Interviewer: The target is bacterial ribose 5-phosphate isomerase B.

Target sequence: MKLTTIHLASDHAGYLLKRHVISFLQKEGYSIVDHGADSEQSVDYPDYAHKLAKNINEQTFGIAVCGSGIGISIALNRHSNVRAALCWNQTMATLSRQHNNANVCVLSGRFLSLTDAEKIVTAFLTSSFEGGRHQNRIDKINIK

Starting minibinder sequence: QSPREYARERGGEVEGVEFERRRDKETGRPLLLVQISFRTPDGDRAYASFKAPVPTPAARRRVKREAREIAREMRELAAQ

The predicted pose of the binder on its target:
């Protein structure tokens, strides 16, 4: 079984959902690093996206949360080591892994129920990349 | 990932070790959820967690002893 550490970050609007996801993953036996934010006080989501992105590699996954998920996803995807996927449901989470080799799952803190978030992160963390033609497409993502 | 490997890679100050009894959802076998909480040098909150089978009280005692030893080793490294 490969070593996998789950790194999490949020802005203020994603704070409560992130806390719930952390508690859920801890109970499932995952190892966790929480990069903040630490409260519901207003903060700027790009700061947390950049902290999270520095920790994404072949041995780690990320989970990021903001209000809609859109802003933090945009900031995360500025990083060449990151393939962040905004996952509104289990199907999106599964496909993001299987087809896109996503390494960061982005959640909406405003629009997802706690139960749906649990299902989404579970699908993300337990789905495997399919490779093949999908790898060829992924190799073209980075501008270099 | 073993808690020892995770702690060695991240460093930091150990804040606690917690244990919770669980059952495997598929087999019904008793498990012990182990959580070692610590703070990274950058101040982030981190948790090394794993589940271990504990089919007997002796196995449960063994898992607890090992987890406490790991936490002790992490604490010693942080004091360097």
């Amino acid at each position: 079984m490969k070593l996998t550490t789950i790194h999490l970050a949020s802005d203020h609007a994603g704070y409560l959902l992130k806390r719930h996801v952390i508690s859920f993953l801890q109970k499932e036996g995952y190892s966790i690093v929480d990069h903040g934010a630490d409260s519901e006080q207003s903060v700027d989501y790009p700061d947390y996206a950049h902290k999270l992105a520095k920790n994404i590699n072949e041995q780690t996954f990320g989970i990021a949360v903001c209000g809609s998920g859109i802003g933090i996803s945009i900031a995360l995807n500025r990083h060449s080591n990151v393939r962040a996927a905004l996952c509104w449901n289990q199907t999106m989470a599964t496909l993001s892994r299987q087809h896109n080799n996503a390494n960061v799952c982005v959640l909406s803190g405003r629009f997802l129920s706690l139960t749906d978030a649990e299902k989404i992160v579970t699908a993300f963390l337990t789905s495997s990349f399919e490779g093949g033609r999908h790898q060829n497409r992924i190799d073209k993502i980075n501008i270099k | 990932q073993s808690p020892r490997e995770y702690a060695r890679e991240r460093g930091g100050e150990v804040e606690g070790v917690e244990f919770e009894r669980r059952r495997d959802k598929e087999t019904g076998r008793p498990l012990l959820l182990v959580q070692i909480s610590f703070r990274t040098p950058d101040g982030d909150r981190a948790y090394a967690s794993f589940k271990a089978p504990v089919p007997t009280p002796a196995a449960r005692r063994r898992v607890k002893r090992e987890a406490r030893e790991i936490a002790r080793e992490m604490r010693e490294l942080a004091a360097q």

All structures and effects on binding here are a prediction model's plausible guesses, not measurements.

What does Phe50→Tyr do in the binder's third strand?

Designer: It is expected to enhance affinity. The starting design cannot be placed reliably on the target, whereas this mutant settles with Tyr50 against target Met1. The edit adds only a hydroxyl, and that contact does not explain why it helps. This mutant becomes the parent, the design on which further edits are made.

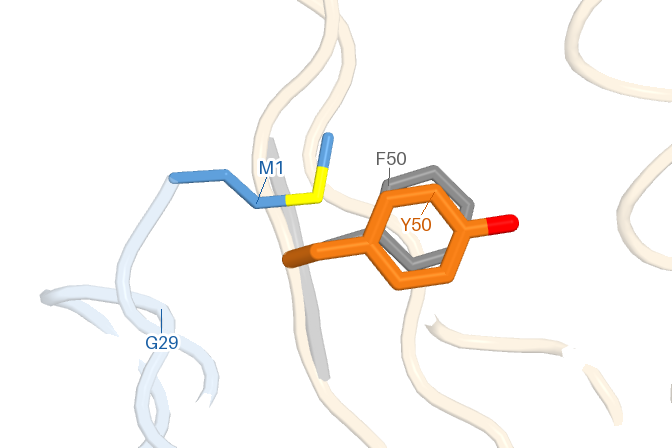
Binder Phe50→Tyr near target Met1 and Gly29, with the old side chain gray, the new one orange and target residues blue. The close-ups each come from a single predicted structure, whose polar contacts are dashed; the description keeps to bonds found in a majority of the models.

Interviewer: What about Leu33→Ser in the second strand together with Arg45→Val in the third?

Designer: The modelled interface deteriorates sharply. In the parent, Leu33 grazes target Gln26, Lys27 and Gly29, and the backbone of Arg45 hydrogen-bonds to that of target Asp34. The mutant has no dependable placement, and neither edit can be blamed separately. Both are dropped.

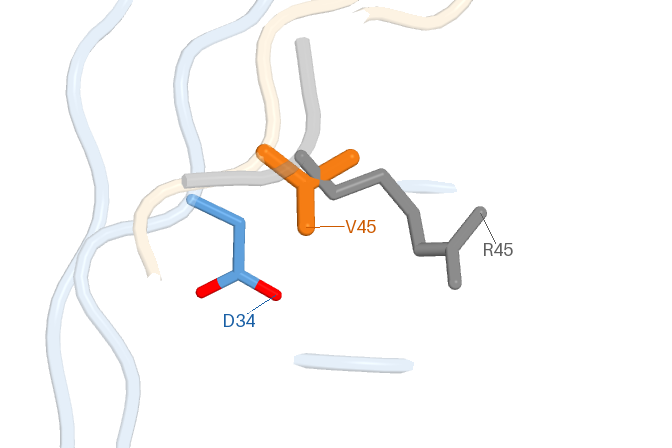
Binder Arg45→Val beside target Asp34.

Interviewer: How do Asp44→Tyr and Ala48→Trp fare together in the third strand?

Designer: They come out far behind in the prediction. Binder Asp44 rests against and hydrogen-bonds to target His35 and forms a salt bridge with target Lys51, while binder Ala48 just brushes target Ser31. With both aromatics, the docking becomes uncertain. Lost charge or added bulk could be responsible, and the parent stays.

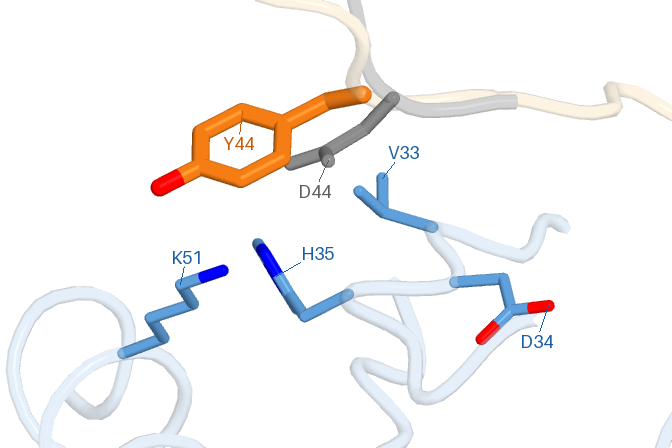
Binder Asp44→Tyr with target Val33, Asp34, His35 and Lys51.

Interviewer: And Tyr6→Phe with Arg10→Tyr, in the first helix?

Designer: That mutant is a better predicted binder. Binder position 6 goes from touching target Ser31 to covering Thr5 and Val33 too. Where Arg10 only skims target Thr5 and His7, Tyr10 lies against both, reaches target Val33 and hydrogen-bonds to His7. Binder Ala46 loses its packing against target Val33. The rings seem to cover the target's strands better, though this comparison cannot divide the credit. Both edits carry forward.

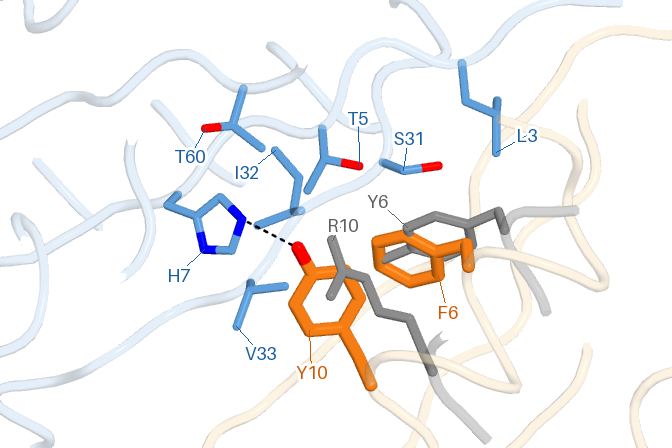
Binder Tyr6→Phe and Arg10→Tyr, with target residues including Thr5, His7, Ser31 and Val33.

Interviewer: What happens with Pro3→Asp in the same helix?

Designer: The predicted effect is negative. Binder Pro3 sits against target Met1, but aspartate finds no lasting partner. A charged group is probably a poor replacement for a nonpolar ring beside methionine, so proline stays.

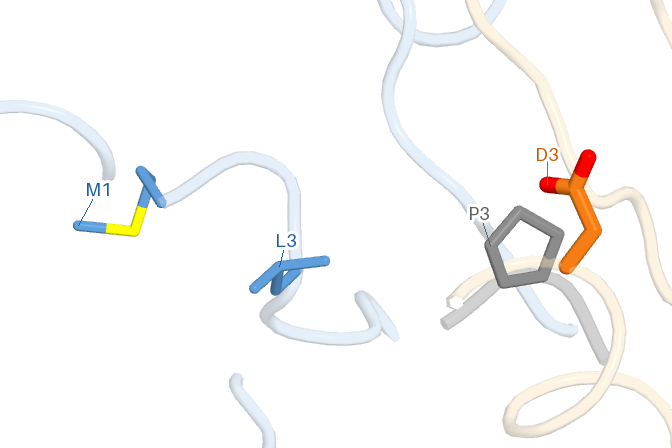
Binder Pro3→Asp near target Met1 and Leu3.

Interviewer: And Asp44→Gln in the third strand?

Designer: It is expected to reduce affinity. Glutamine keeps the contact and hydrogen bond with target His35, but gives up the contact with target Asp34 and the salt bridge to target Lys51. This suggests that the negative charge matters beyond hydrogen bonding. The parent keeps Asp44.

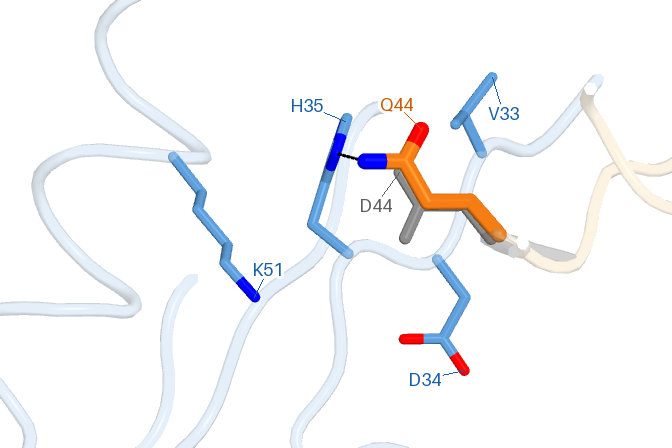
Binder Asp44→Gln with target Val33, Asp34, His35 and Lys51.

Interviewer: Further along that strand, what does Ser49→Tyr do?

Designer: It makes a much poorer predicted binder, and serine is retained. Both residues touch target Gly29 and make a backbone hydrogen bond to target Ser31, but tyrosine loses serine's bond to the backbone of target Tyr30. Binder Lys25, Leu33 and Tyr47 also lose their contacts with target Glu28, Lys27 and Gln26, respectively. The large ring may push this part of the interface apart.

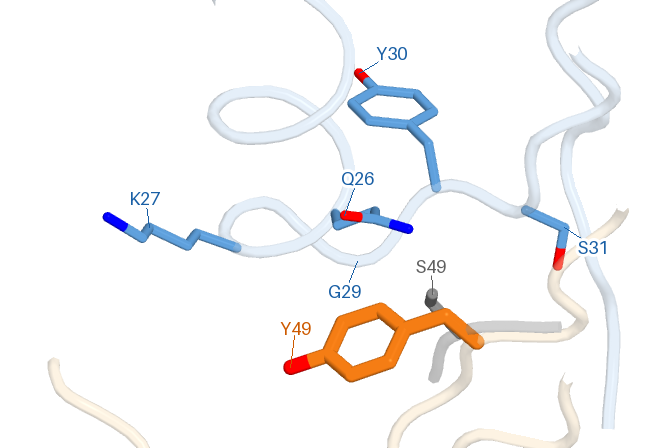
Binder Ser49→Tyr among target Gln26, Lys27, Gly29, Tyr30 and Ser31.

Interviewer: How about Phe6→Gln in the first helix?

Designer: The modelled interface deteriorates. Phenylalanine covers target Thr5, Ser31 and Val33, while glutamine only grazes the first two. Elsewhere, binder Gln35 gains a hydrogen bond to the backbone of target Gln26 and binder Ala46 regains target Val33, but binder Lys51 leaves target Glu28. A flexible polar chain apparently cannot replace the ring's packing, so Phe6 remains.

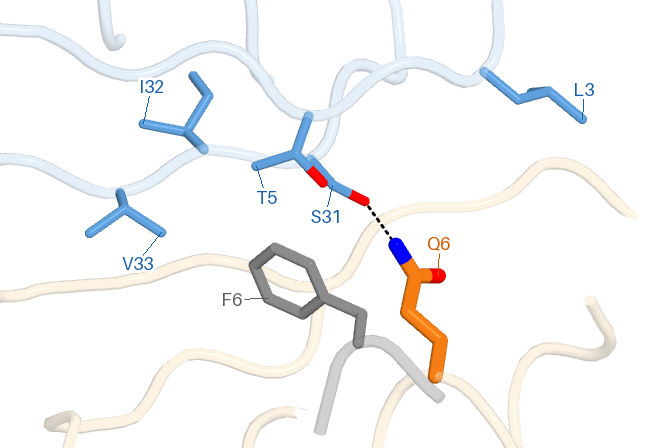
Binder Phe6→Gln facing target Leu3, Thr5, Ser31, Ile32 and Val33.

Interviewer: What comes of Phe6→Tyr in that helix plus Ala48→Pro in the third strand?

Designer: The predicted effect is strongly negative. The parent has Phe6 on target Thr5, Ser31 and Val33, with Ala48 lightly touching that serine, but the mutant finds no convincing position. Proline lacks a backbone NH and often disrupts strands, while tyrosine adds a polar group at a packed site. Either could contribute, and neither is kept.

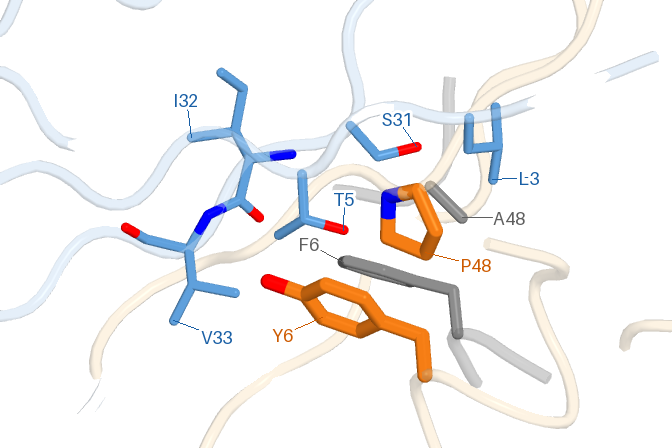
Binder Phe6→Tyr and Ala48→Pro, overlaid on the parent's pose, with target Leu3, Thr5, Ser31, Ile32 and Val33.

Interviewer: And Lys25→Arg, in a binder loop?

Designer: Predicted affinity is essentially unchanged. Lysine forms a salt bridge with target Glu28, whereas arginine makes no persistent contact, so that bridge probably contributes little. The parent keeps lysine.

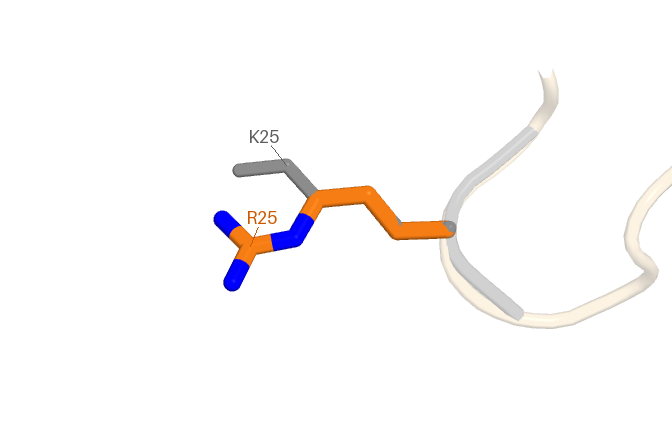
Binder Lys25→Arg, with the parent overlaid on the mutant's pose and no target residue near enough to draw.

Interviewer: What does Arg22→Gln do in the first strand?

Designer: It comes out ahead in the prediction. Arginine leans on target Lys27, while glutamine hydrogen-bonds to that residue's backbone. Binder Lys51 also gains contact with target Gly29, although binder Tyr47 leaves target Gln26. The neutral amide may help both through its bond and by removing a positive charge near a lysine. This mutant is the new parent.

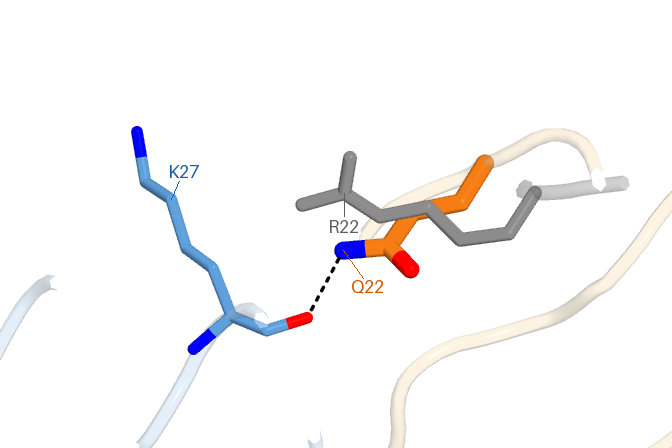
Binder Arg22→Gln beside target Lys27.

Interviewer: How does Ser49→Ile fare in the third strand?

Designer: The modelled interface improves. Serine's hydrogen bond to the backbone of target Tyr30 goes, but the backbone bond to target Ser31 survives, and packing spreads from target Gly29 to Gln26, Tyr30 and Ser31 as well. Isoleucine favors strands and seems to fill space that serine leaves empty, without tyrosine's long reach. Ile49 carries forward.

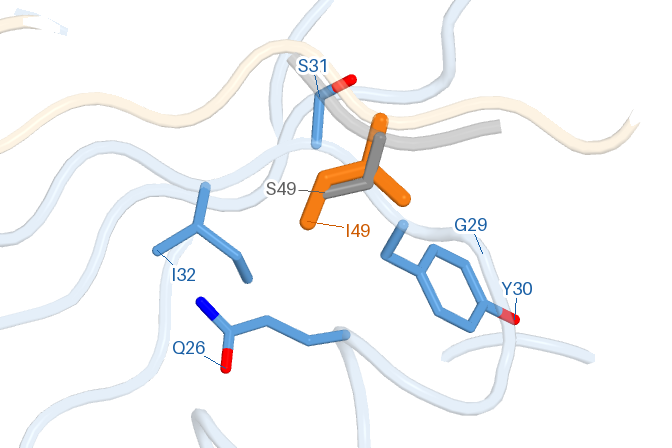
Binder Ser49→Ile among target Gln26, Gly29, Tyr30, Ser31 and Ile32.

Interviewer: And Ala46→Leu on the same strand?

Designer: It is expected to reduce affinity greatly. Alanine lightly touches target Ile32 and Val33, while leucine presses against Val33 alone. Those contacts do not explain so large a drop, although crowding is possible. Alanine stays.

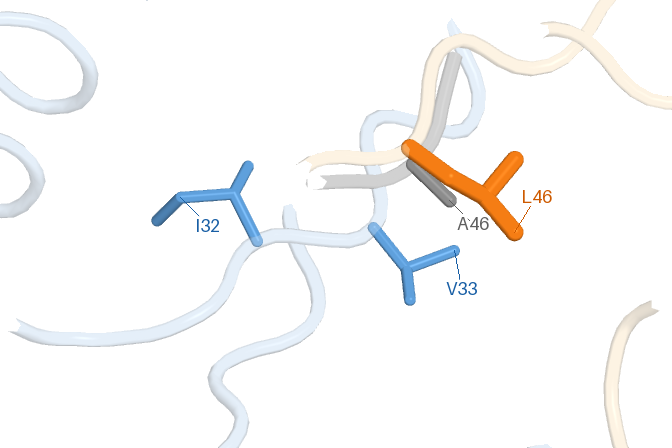
Binder Ala46→Leu next to target Ile32 and Val33.

Interviewer: What about Lys51→Leu, also in the binder's third strand?

Designer: That mutant falls far behind in the prediction and is set aside. The binder's lysine lies along target Glu28 and Gly29, but leucine scarcely reaches Gly29. Binder Pro3 and Phe6 also lose target Leu3, and binder Ile49 loses its packing against target Ser31. A long, positive side chain may suit the nearby glutamate and help seat the whole binder.

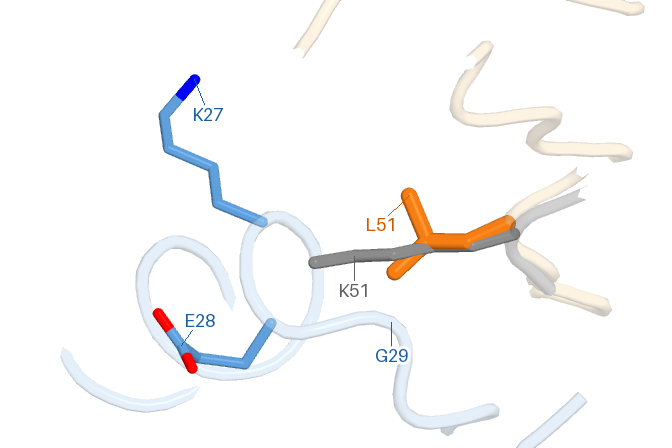
Binder Lys51→Leu near target Lys27, Glu28 and Gly29.

Interviewer: What is the effect of Tyr50→His next door?

Designer: It gives a poorer predicted binder. Tyrosine rests on target Met1 and Leu3, whereas histidine holds no steady contact. Binder Gln1 loses its backbone bond to target Leu3, and binder Pro3 leaves target Met1 and Leu3. New contacts from binder Tyr10 to target Thr5 and binder Lys51 to the backbone of target Lys27 do not compensate. Tyrosine may reach the target's N-terminus better than the shorter histidine or phenylalanine, and it stays.

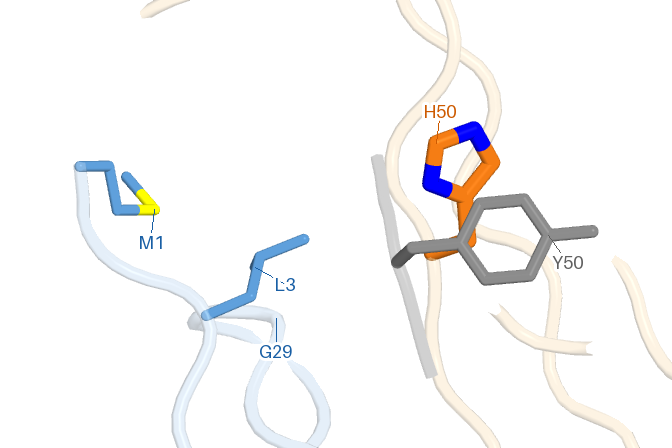
Binder Tyr50→His with target Met1, Leu3 and Gly29.

Interviewer: And Phe6→Tyr by itself, in the first helix?

Designer: The modelled interface deteriorates markedly. Tyrosine still meets target Leu3, Thr5 and Ser31 but loses Val33. Binder Ile49 also stops packing against target Ser31, while binder Lys51 gains a bond to the backbone of target Lys27. Since only a hydroxyl is added, and glutamine also falls short, the site appears to prefer a wholly nonpolar ring. Phe6 is retained.

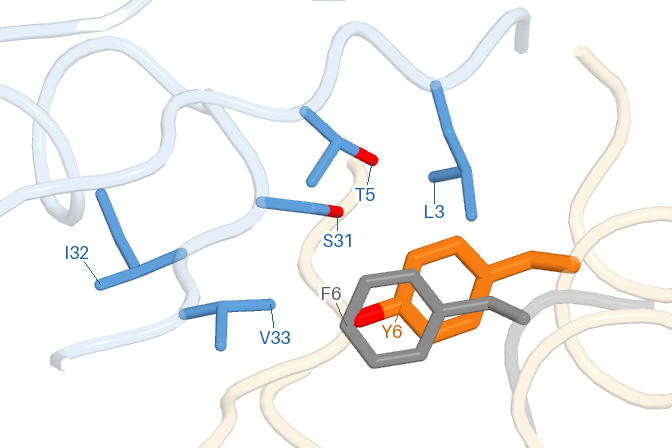
Binder Phe6→Tyr facing target Leu3, Thr5, Ser31, Ile32 and Val33.

Interviewer: What does Tyr10→Gly do, one helical turn along?

Designer: Its predicted effect is negative. Glycine gives up the hydrogen bond to target His7 and the packing against target His7 and Val33. Binder Gln1 and Phe6 also lose target Leu3, and binder Pro3 loses target Met1. Besides removing the ring, glycine may loosen the helix. The parent is unchanged.

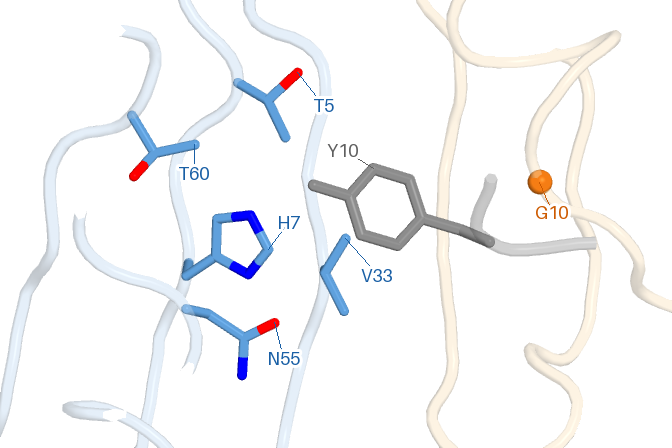
Binder Tyr10→Gly with target Thr5, His7, Val33, Asn55 and Thr60.

Interviewer: Which design ranks highest overall?

Designer: The one carrying Tyr6→Phe, Arg10→Tyr, Arg22→Gln, Ser49→Ile and Phe50→Tyr. It is a far better predicted binder than the start, with a confidently modelled interface.

Final sequence: QSPREFAREYGGEVEGVEFERQRDKETGRPLLLVQISFRTPDGDRAYAIYKAPVPTPAARRRVKREAREIAREMRELAAQ

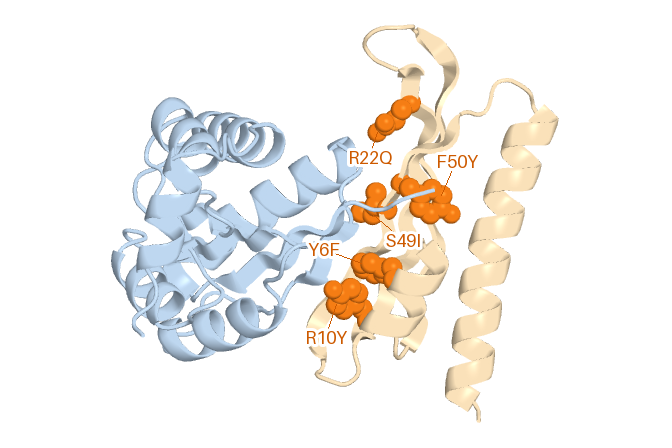
The whole final complex, with the target pale blue, the binder pale orange and side chains that differ from the start as orange spheres.

Interviewer: So what does this target want from a binder?

Designer: The predictions favor a strand paired with the target's own, through backbone hydrogen bonds from binder Arg45, Tyr47 and Ile49 to target Asp34, Ile32 and Ser31, respectively. Along that binder strand, they prefer a negative charge at 44 for target Lys51, a small residue at 46, a compact branched hydrophobe at 49, tyrosine at 50 against target Met1 and Leu3, and lysine at 51 beside target Glu28.

On the binder's first helix, they favor Pro3 against the target's N-terminus, a nonpolar Phe6 over target Leu3, Thr5, Ser31 and Val33, and Tyr10 to pack against and hydrogen-bond with target His7. At binder position 22, a neutral amide suits the backbone of target Lys27, while the salt bridge from binder Lys25 seems dispensable.

In the binder, the predictions argue against aspartate at 3, polar groups at 6, glycine at 10, histidine at 50, removing the charge at 44 or 51, and bulk such as leucine at 46 or tyrosine at 49.